Biochemist: Our target is a nucleotidyltransferase domain-containing protein from a Gammaproteobacteria bacterium. The site spans several helical stretches and a loop, and the binder is a nanobody.

Target sequence: MFSPYRRQLLARLLLRPDEQFHVRELARMTGISAGSLHRELKAMSESGLLLREKIGQQVFYRADTQCTIYAELAAIFRKTLGLAYLLRNALSGIAGKIQLAFVFGSMASGRQNPGSDIDVCVLGDVSLLEVVKALSTVQETLGREINPVVMTTRKFADQSAKQDRFVTRVASEPKVFVNGNEHDFAKLVEDRTTG

Starting nanobody: QVQLVESGGGSVQAGGSLRLSCAASGQSLFDYAWGWFRQAPGKEREGVAALDPIDGSTYYADSVKGRFTVSLDNAKNTVYLQMNSLKPEDTALYYCAASRSPKKNLLSPESYDYWGQGTQVTVSA

Modelled complex:
């Protein structure tokens, strides 16, 4: 299972295969701490997904396009980013009311079937009705049902503090961010005084 | 190798709107960062808007913030520039550009490898 940081790193590395990235550059581009990056880059290099190269005194990483599953993984990341973009565009009219939004469930984990629903969590000062209206066009475009979970960031943080089953589950599972990022999510679930 | 064709330019009165399209052929839009540039007669080409699709980051020149919006539709392999509240000073030849190796300043022409032919936007007072 990929950690949340691993998915974010892989999107960068796999979709920019002509580039070599230093840890500091990846930290700047992704918002991931250098310590977490070191651990993830080492794991991915050891699994054969990345090439590690030393140039002068600095160590760089790049995607190994000769990895047997490179093309398949890159295609998966293009597809998930494409979905995130459709959702982001659809939500653009209410984006000022949204602090975080992400796809979760089978679509985010890669376990989807033909016809699988799209589970979307929207955190913000926005109503379920507003979200449903915004997403109706994407539902028609994709031919799939979209199941929104909508709440304020305060309510989400309160549920996290109570170890609510939904919040605990999405914290540990893969997410595809539509608005915001993993860093913003981590702050929300760690900070009892959101706001 | 990506090929870019801009469209949607034209003449409009001040305060009007236009949407420019950049049809890309070849690879996925997610393999590139995207920029919109413009060049008025006698001036240097300047960055207007940019988008990195991997994280959805957008960048805008100060002169267009709040008026222009960059977006993409991967299903149509097209990048858009929505231009609202147009002013005569927005009159220029507009270019779409793509970069496989986006590094620092996405509003700088030096960051881009592939360019379209341009589409004219004319805003009358």
């Amino acid at each position: 299972m990929f950690s949340p940081y691993r998915r974010q790193l892989l999107a960068r590395l796999l979709l920019r295969p002509d580039e070599q990235f230093h840890v500091r550059e990846l930290a700047r581009m992704t918002g991931i701490s250098a310590g977490s990056l070191h651990r993830e880059l080492k794991a991915m290099s050891e699994s054969g997904l990345l090439l590690r190269e030393k140039i002068g005194q600095q160590v760089f990483y790049r995607a190994d396009t000769q990895c047997t599953i490179y093309a398949e993984l890159a295609a998966i990341f293009r597809k998930t980013l494409g979905l995130a973009y459709l959702l982001r565009n659809a939500l653009s009219g209410i984006a000022g009311k949204i602090q975080l939004a992400f796809v979760f469930g089978s679509m985010a984990s890669g376990r989807q079937n033909p016809g699988s629903d799209i589970d979307v969590c929207v955190l913000g000062d926005v109503s379920l009705l507003e979200v449903v209206k915004a997403l109706s066009t994407v539902q028609e475009t994709l031919g799939r049902e979209i199941n929104p979970v909508v709440m304020t960031t305060r309510k989400f943080a309160d549920q996290s503090a109570k170890q609510d089953r939904f919040v605990t589950r999405v914290a540990s599972e893969p997410k595809v961010f539509v608005n915001g990022n993993e860093h913003d999510f981590a702050k929300l679930v760690e900070d009892r005084t959101t706001g | 190798q990506v090929q870019l064709v801009e469209s949607g330019g034209g003449s409009v009165q001040a305060g009007g709107s236009l949407r420019l399209s950049c049809a890309a052929s070849g690879q996925s839009l997610f393999d590139y960062a995207w920029g919109w540039f413009r060049q008025a007669p006698g001036k240097e080409r300047e960055g207007v808007a940019a988008l990195d699709p991997i994280d959805g980051s957008t960048y805008y020149a100060d002169s267009v913030k709040g008026r222009f919006t960059v977006s993409l539709d991967n299903a149509k392999n097209t990048v858009y520039l929505q231009m609202n509240s147009l002013k005569p000073e927005d009159t220029a030849l507009y270019y779409c550009a793509a970069s496989r190796s986006p590094k620092k300043n996405l509003l700088s022409p030096e960051s881009y490898d592939y360019w379209g032919q341009g589409t004219q936007v004319t805003v009358s007072a």

How do they meet, numbering each chain sequentially?

Structural biologist: All structures and binding changes here are computed predictions, not measurements. The binder's D31, D52 and D55 form salt bridges with target arginines, while its F30 and I54 lie against the helices.

Biochemist: We begin with R100->Y in CDR3. Would that be a setback for this binder?

Structural biologist: Yes, predicted binding worsens greatly. R100 forms a salt bridge with the target's D18, whereas the variant cannot be placed reliably. Tyrosine has no positive charge, so losing that pairing is the likely cause. The start remains the running best.

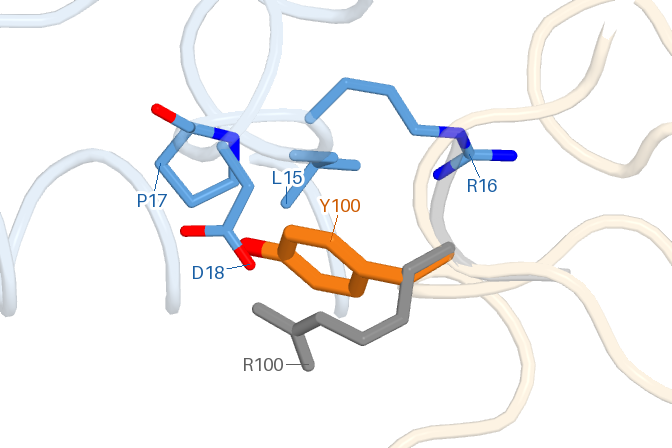
R100->Y laid onto the earlier pose near target P17 and D18, with the old side chain gray, the new one orange and target residues blue. Dashes in these pictures mark polar contacts in a single prediction; the text follows the consensus of the predictions, so the two can differ.

Biochemist: Would S28->Q/D55->E bind more weakly than the running best, or more strongly?

Structural biologist: More weakly, the prediction says, so neither swap stays. S28 in CDR1 rests against target R78, and D55 in CDR2 pairs with target R12. The variant has no dependable pose. Glutamate keeps the charge, so extra length at either position may be the trouble.

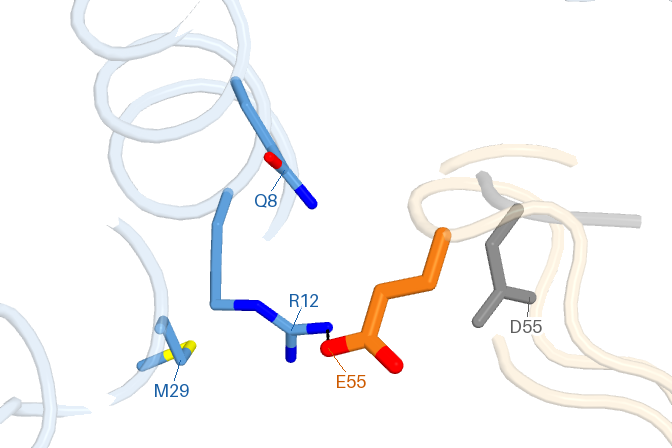
D55->E beside target Q8, R12 and M29.

Biochemist: Does D31->Q/P102->D improve recognition of the target?

Structural biologist: No, predicted recognition worsens, and the pair is dropped. In CDR1, position 31 gives up its salt bridge to target R78 and only grazes target L15 and R16. In CDR3, position 102 shifts from target R16 to M29. The binder's Y32 also loses its backbone hydrogen bond to target R16, so a looser hold on that arginine may contribute.

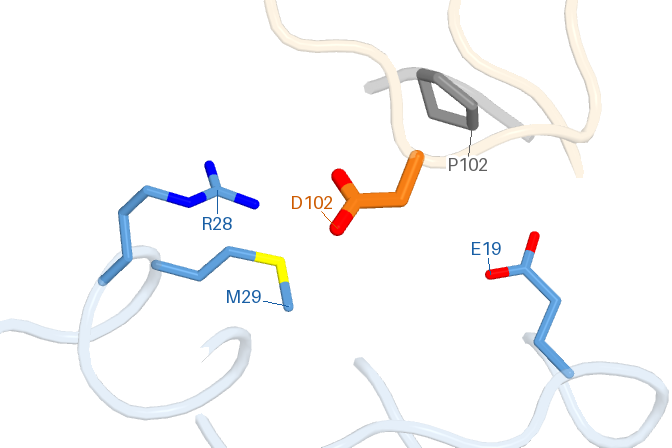
P102->D near target E19, R28 and M29, with the old binder laid onto the new pose.

Biochemist: Is the CDR1 variant A33->E predicted to bind more strongly?

Structural biologist: Yes, it appears to. Alanine scarcely reaches target R16, while the longer, negatively charged glutamate forms a salt bridge with it. The binder's D52 loses its own bridge to that arginine, but the exchange seems worthwhile, and its P102 gains contact with target F21. This becomes the running best.

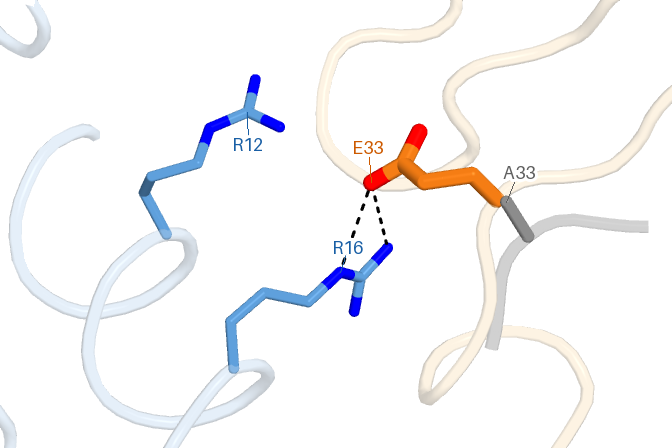
A33->E beside target R12 and R16.

Biochemist: Is binding preserved, improved or reduced following Y32->W/D52->W/I54->Q/P102->N?

Structural biologist: Sharply reduced in the prediction, with no trustworthy pose, so we keep none of them. D52 pairs with target R12, and I54 nestles against target A11, R12, L15 and R16. Losing the acid and making position 54 polar could both hurt, though the swaps at 32 and 102 also alter residues touching target R16.

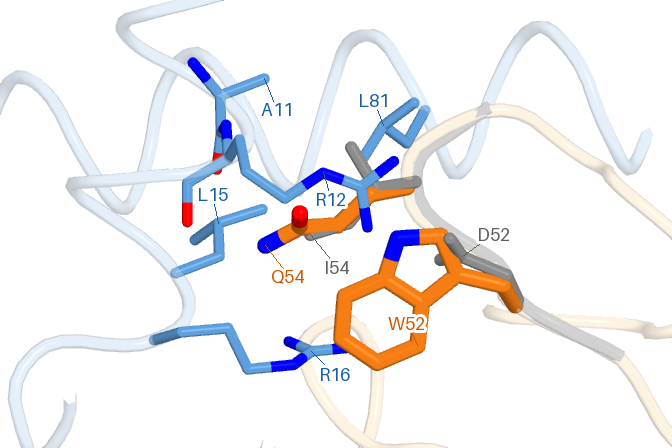
I54->Q and D52->W laid onto the earlier pose near target A11, R12, L15 and R16.

Biochemist: Suppose I claim that F30->G/Y32->H and the running best bind about equally. True or false?

Structural biologist: False; the variant is predicted to bind far worse and is set aside. F30 lies against target R78, L81, G82 and Y85, and both CDR1 residues make backbone hydrogen bonds to target R16. No convincing pose emerges afterward. Glycine removes the ring and loosens the loop, a plausible cost, but histidine may share the blame.

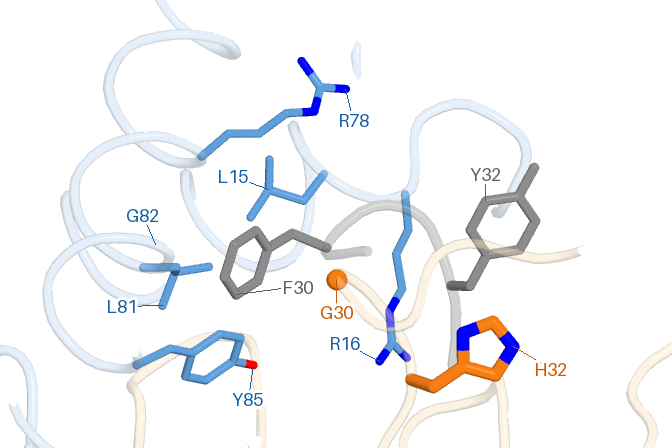
F30->G/Y32->H among target R16, R78, L81 and Y85.

Biochemist: Would G56->A in CDR2 be a step backward?

Structural biologist: Yes, modelled binding falls steeply, so glycine stays. G56 only brushes target Y85 and R88, and the variant's placement is uncertain. The contacts don't explain why one methyl group costs so much here.

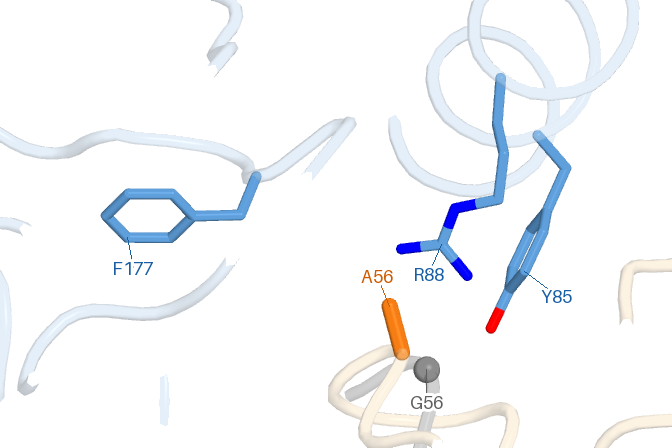
G56->A near target Y85, R88 and F177.

Biochemist: Would D31->L/G56->A/P102->S/D113->N bind more weakly than the running best, or more strongly?

Structural biologist: More strongly, by the prediction, and all four swaps carry forward. Proline at 102 lies against target R16, E19, F21 and M29; serine hydrogen-bonds to target E19 through both side chain and backbone, although the binder's S101 loses its bond there. L31 gives up the bridge to target R78, A56 remains peripheral, and position 113 makes no lasting contact either way. Serine's hydroxyl and backbone NH suit an acidic partner, but no swap is isolated. Evidently A56 is tolerated in this company.

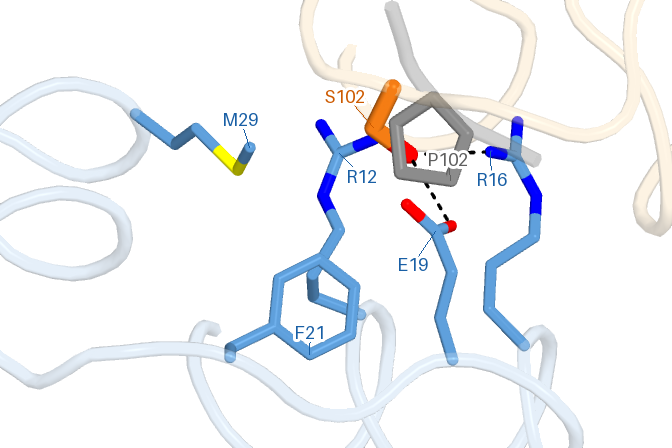
P102->S near target R16, E19, F21 and M29.

Biochemist: Does F30->I/L31->R/P53->F/R100->E confer better recognition?

Structural biologist: No, computed recognition is far worse, without a reliable pose, and the set is discarded. The swaps remove F30's ring, replace the proline whose backbone bonds to target Y85, and put like charges together: R31 near target R16, and E100 near target D18. Any of these could matter.

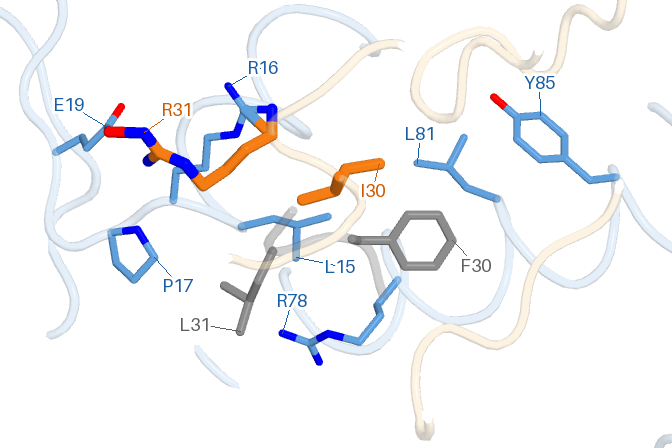
F30->I and L31->R near target L15, R16, R78 and Y85.

Biochemist: Is S99->L/N105->S predicted to bind more strongly?

Structural biologist: Yes, it appears stronger, and it becomes the running best. Neither CDR3 position touches the target steadily, before or after. Elsewhere, the binder's D52 regains its bridge to target R16, and its S102 adds a hydrogen bond to target R12 and contact with target F21. The effect may be indirect, through the loop's shape.

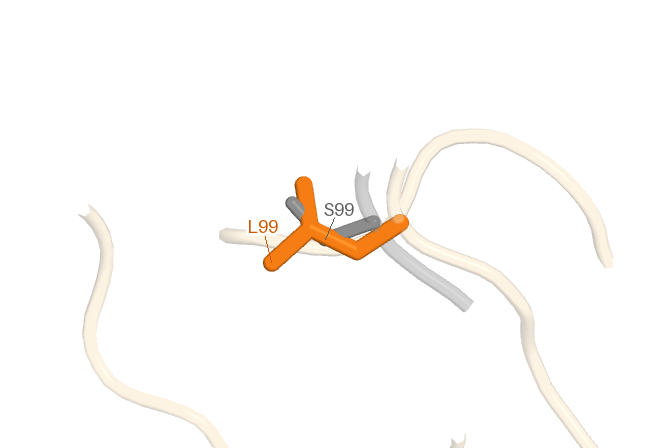
S99->L, with no target residue close enough to be drawn.

Biochemist: After D52->E/S101->Y, is binding preserved, improved or reduced?

Structural biologist: Predicted binding is much reduced, so the running best stands. D52 bridges target R12 and R16, while S101 just skims target R16 and E19. The variant has no settled pose. A longer acid might fit the arginines poorly, or tyrosine might crowd the target loop.

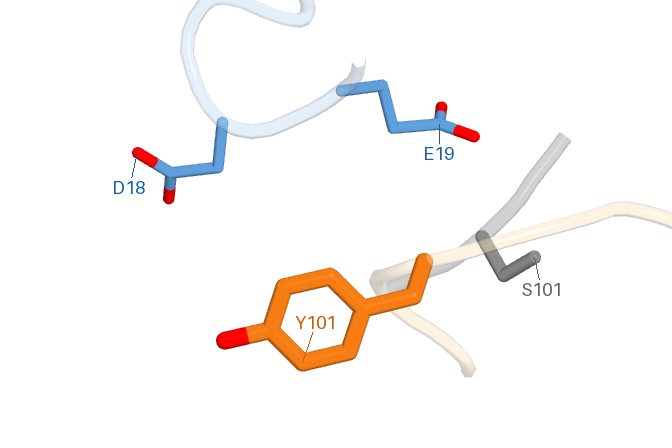
S101->Y laid onto the earlier pose near target D18 and E19.

Biochemist: True or false: A56->M/R100->I binds about as well as the running best?

Structural biologist: False; it is expected to bind far worse, and we leave it. No firm pose results. A56 has little contact to lose, though methionine adds bulk. Isoleucine at 100, like tyrosine earlier, cannot form the salt bridge to target D18, which again suggests that charge matters.

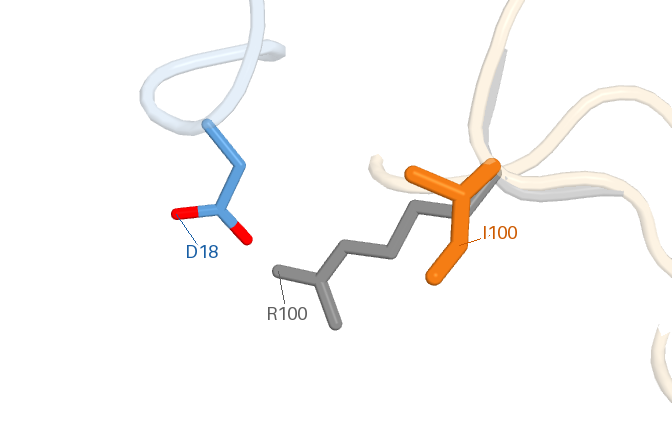
R100->I laid onto the earlier pose beside target D18.

Biochemist: Would Y32->D/P53->G/I54->L/S102->T set the binder back?

Structural biologist: Yes, predicted binding drops heavily, and nothing is kept. The original residues bond to target R12, R16, E19 and Y85, with I54 also fitting against target A11 and L15. The variant cannot be positioned with confidence. Glycine may slacken CDR2, and even leucine and threonine change shape at close contacts, but the effects cannot be separated.

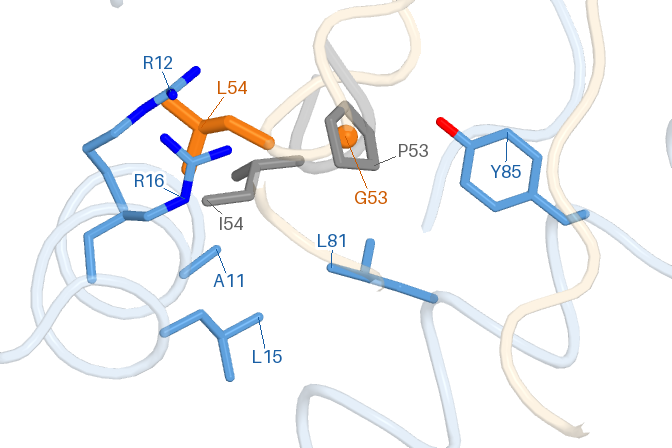
I54->L and P53->G laid onto the earlier pose near target A11, R12, L15 and Y85.

Biochemist: Would going back with A56->G make binding weaker or stronger?

Structural biologist: Probably neither; the predictions are roughly equal. Glycine gains a backbone hydrogen bond to target R88, while the binder's D52 loses its bridge to target R16. Those may offset each other. The running best keeps alanine.

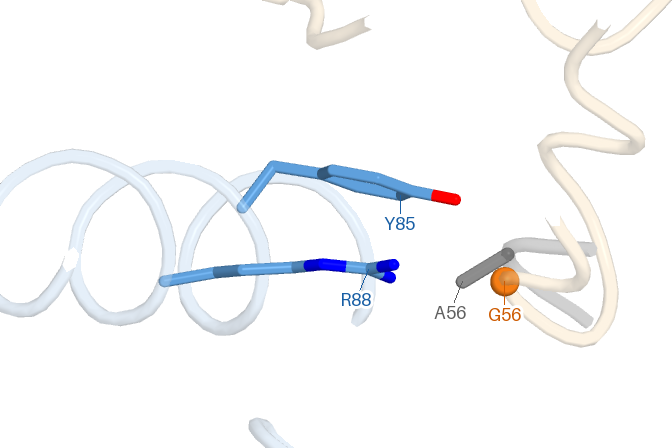
A56->G beside target Y85 and R88.

Biochemist: Does Y32->F improve recognition?

Structural biologist: No, modelled recognition is essentially unaffected, and tyrosine stays. The backbone hydrogen bond to target R16 survives, and the binder's A56 settles against target Y85. The tyrosine hydroxyl seems dispensable.

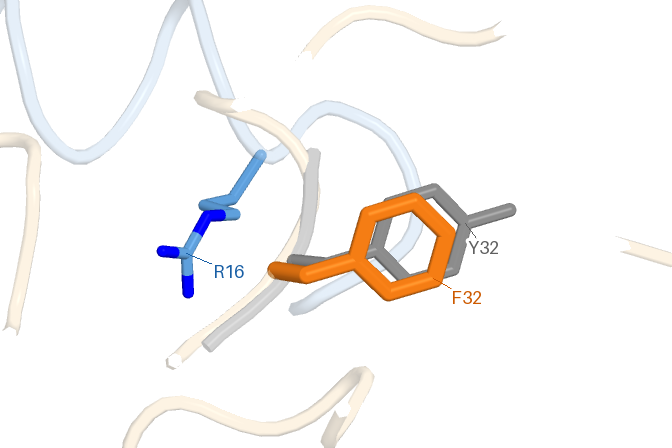
Y32->F beside target R16.

Biochemist: Is S28->N/L31->D/E33->A/S102->T predicted to bind more strongly?

Structural biologist: No, it appears to bind far more weakly and is rejected. N28 touches target R78 and D31 restores the salt bridge there. But A33 loses the bridges to target R12 and R16, and T102 retains only the backbone bond to target E19. The binder's F30 also loses packing against target L15 and R78. The gains apparently cannot repay those losses.

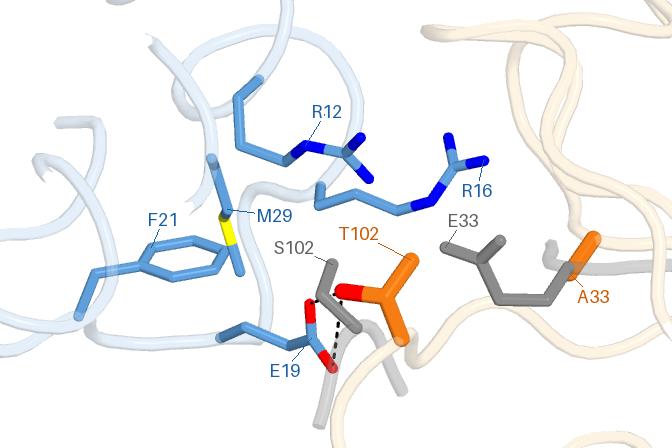
S102->T and E33->A near target R12, R16, E19 and F21.

Biochemist: Which design comes out best overall?

Structural biologist: The one carrying D31->L/A33->E/G56->A/S99->L/P102->S/N105->S/D113->N. It is predicted to bind far better than the start, with a confidently modelled interface.

Final sequence: QVQLVESGGGSVQAGGSLRLSCAASGQSLFLYEWGWFRQAPGKEREGVAALDPIDASTYYADSVKGRFTVSLDNAKNTVYLQMNSLKPEDTALYYCAALRSSKKSLLSPESYNYWGQGTQVTVSA

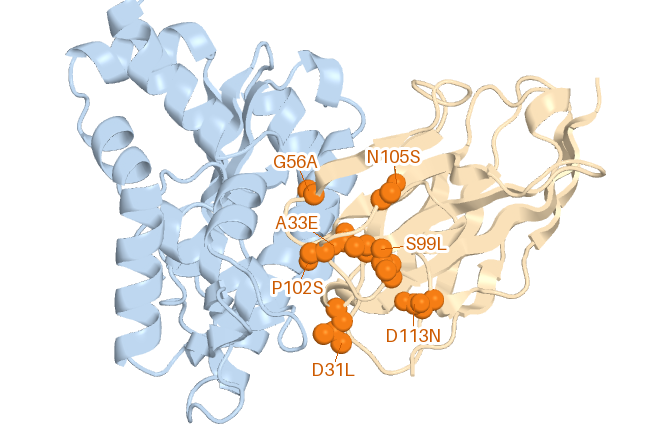
The whole final complex, with the target pale blue, the binder pale orange and side chains that differ from the start as orange spheres.

Biochemist: So what does this target want from a binder?

Structural biologist: The predictions favor acids around target R12 and R16, supplied by the binder's E33, D52 and D55, with the clearest evidence for E33. The target's acids call for complementary partners: binder R100 for D18, binder K103 for E25, and a small hydrogen-bond donor, binder S102, for E19.

They also favor hydrophobic packing on the helices, with the binder's F30 against target L15, L81 and Y85, its I54 against target A11 and L15, and its L51 and framework L72 against target Y85. Binder position 32 accepts tyrosine or phenylalanine, and 56 accepts glycine or, depending on the other swaps, alanine.

They argue against removing the binder's positive charge at 100 or its acid at 33. Replacing its F30, D52, P53 or I54 also looks risky, although those swaps only appear in combination.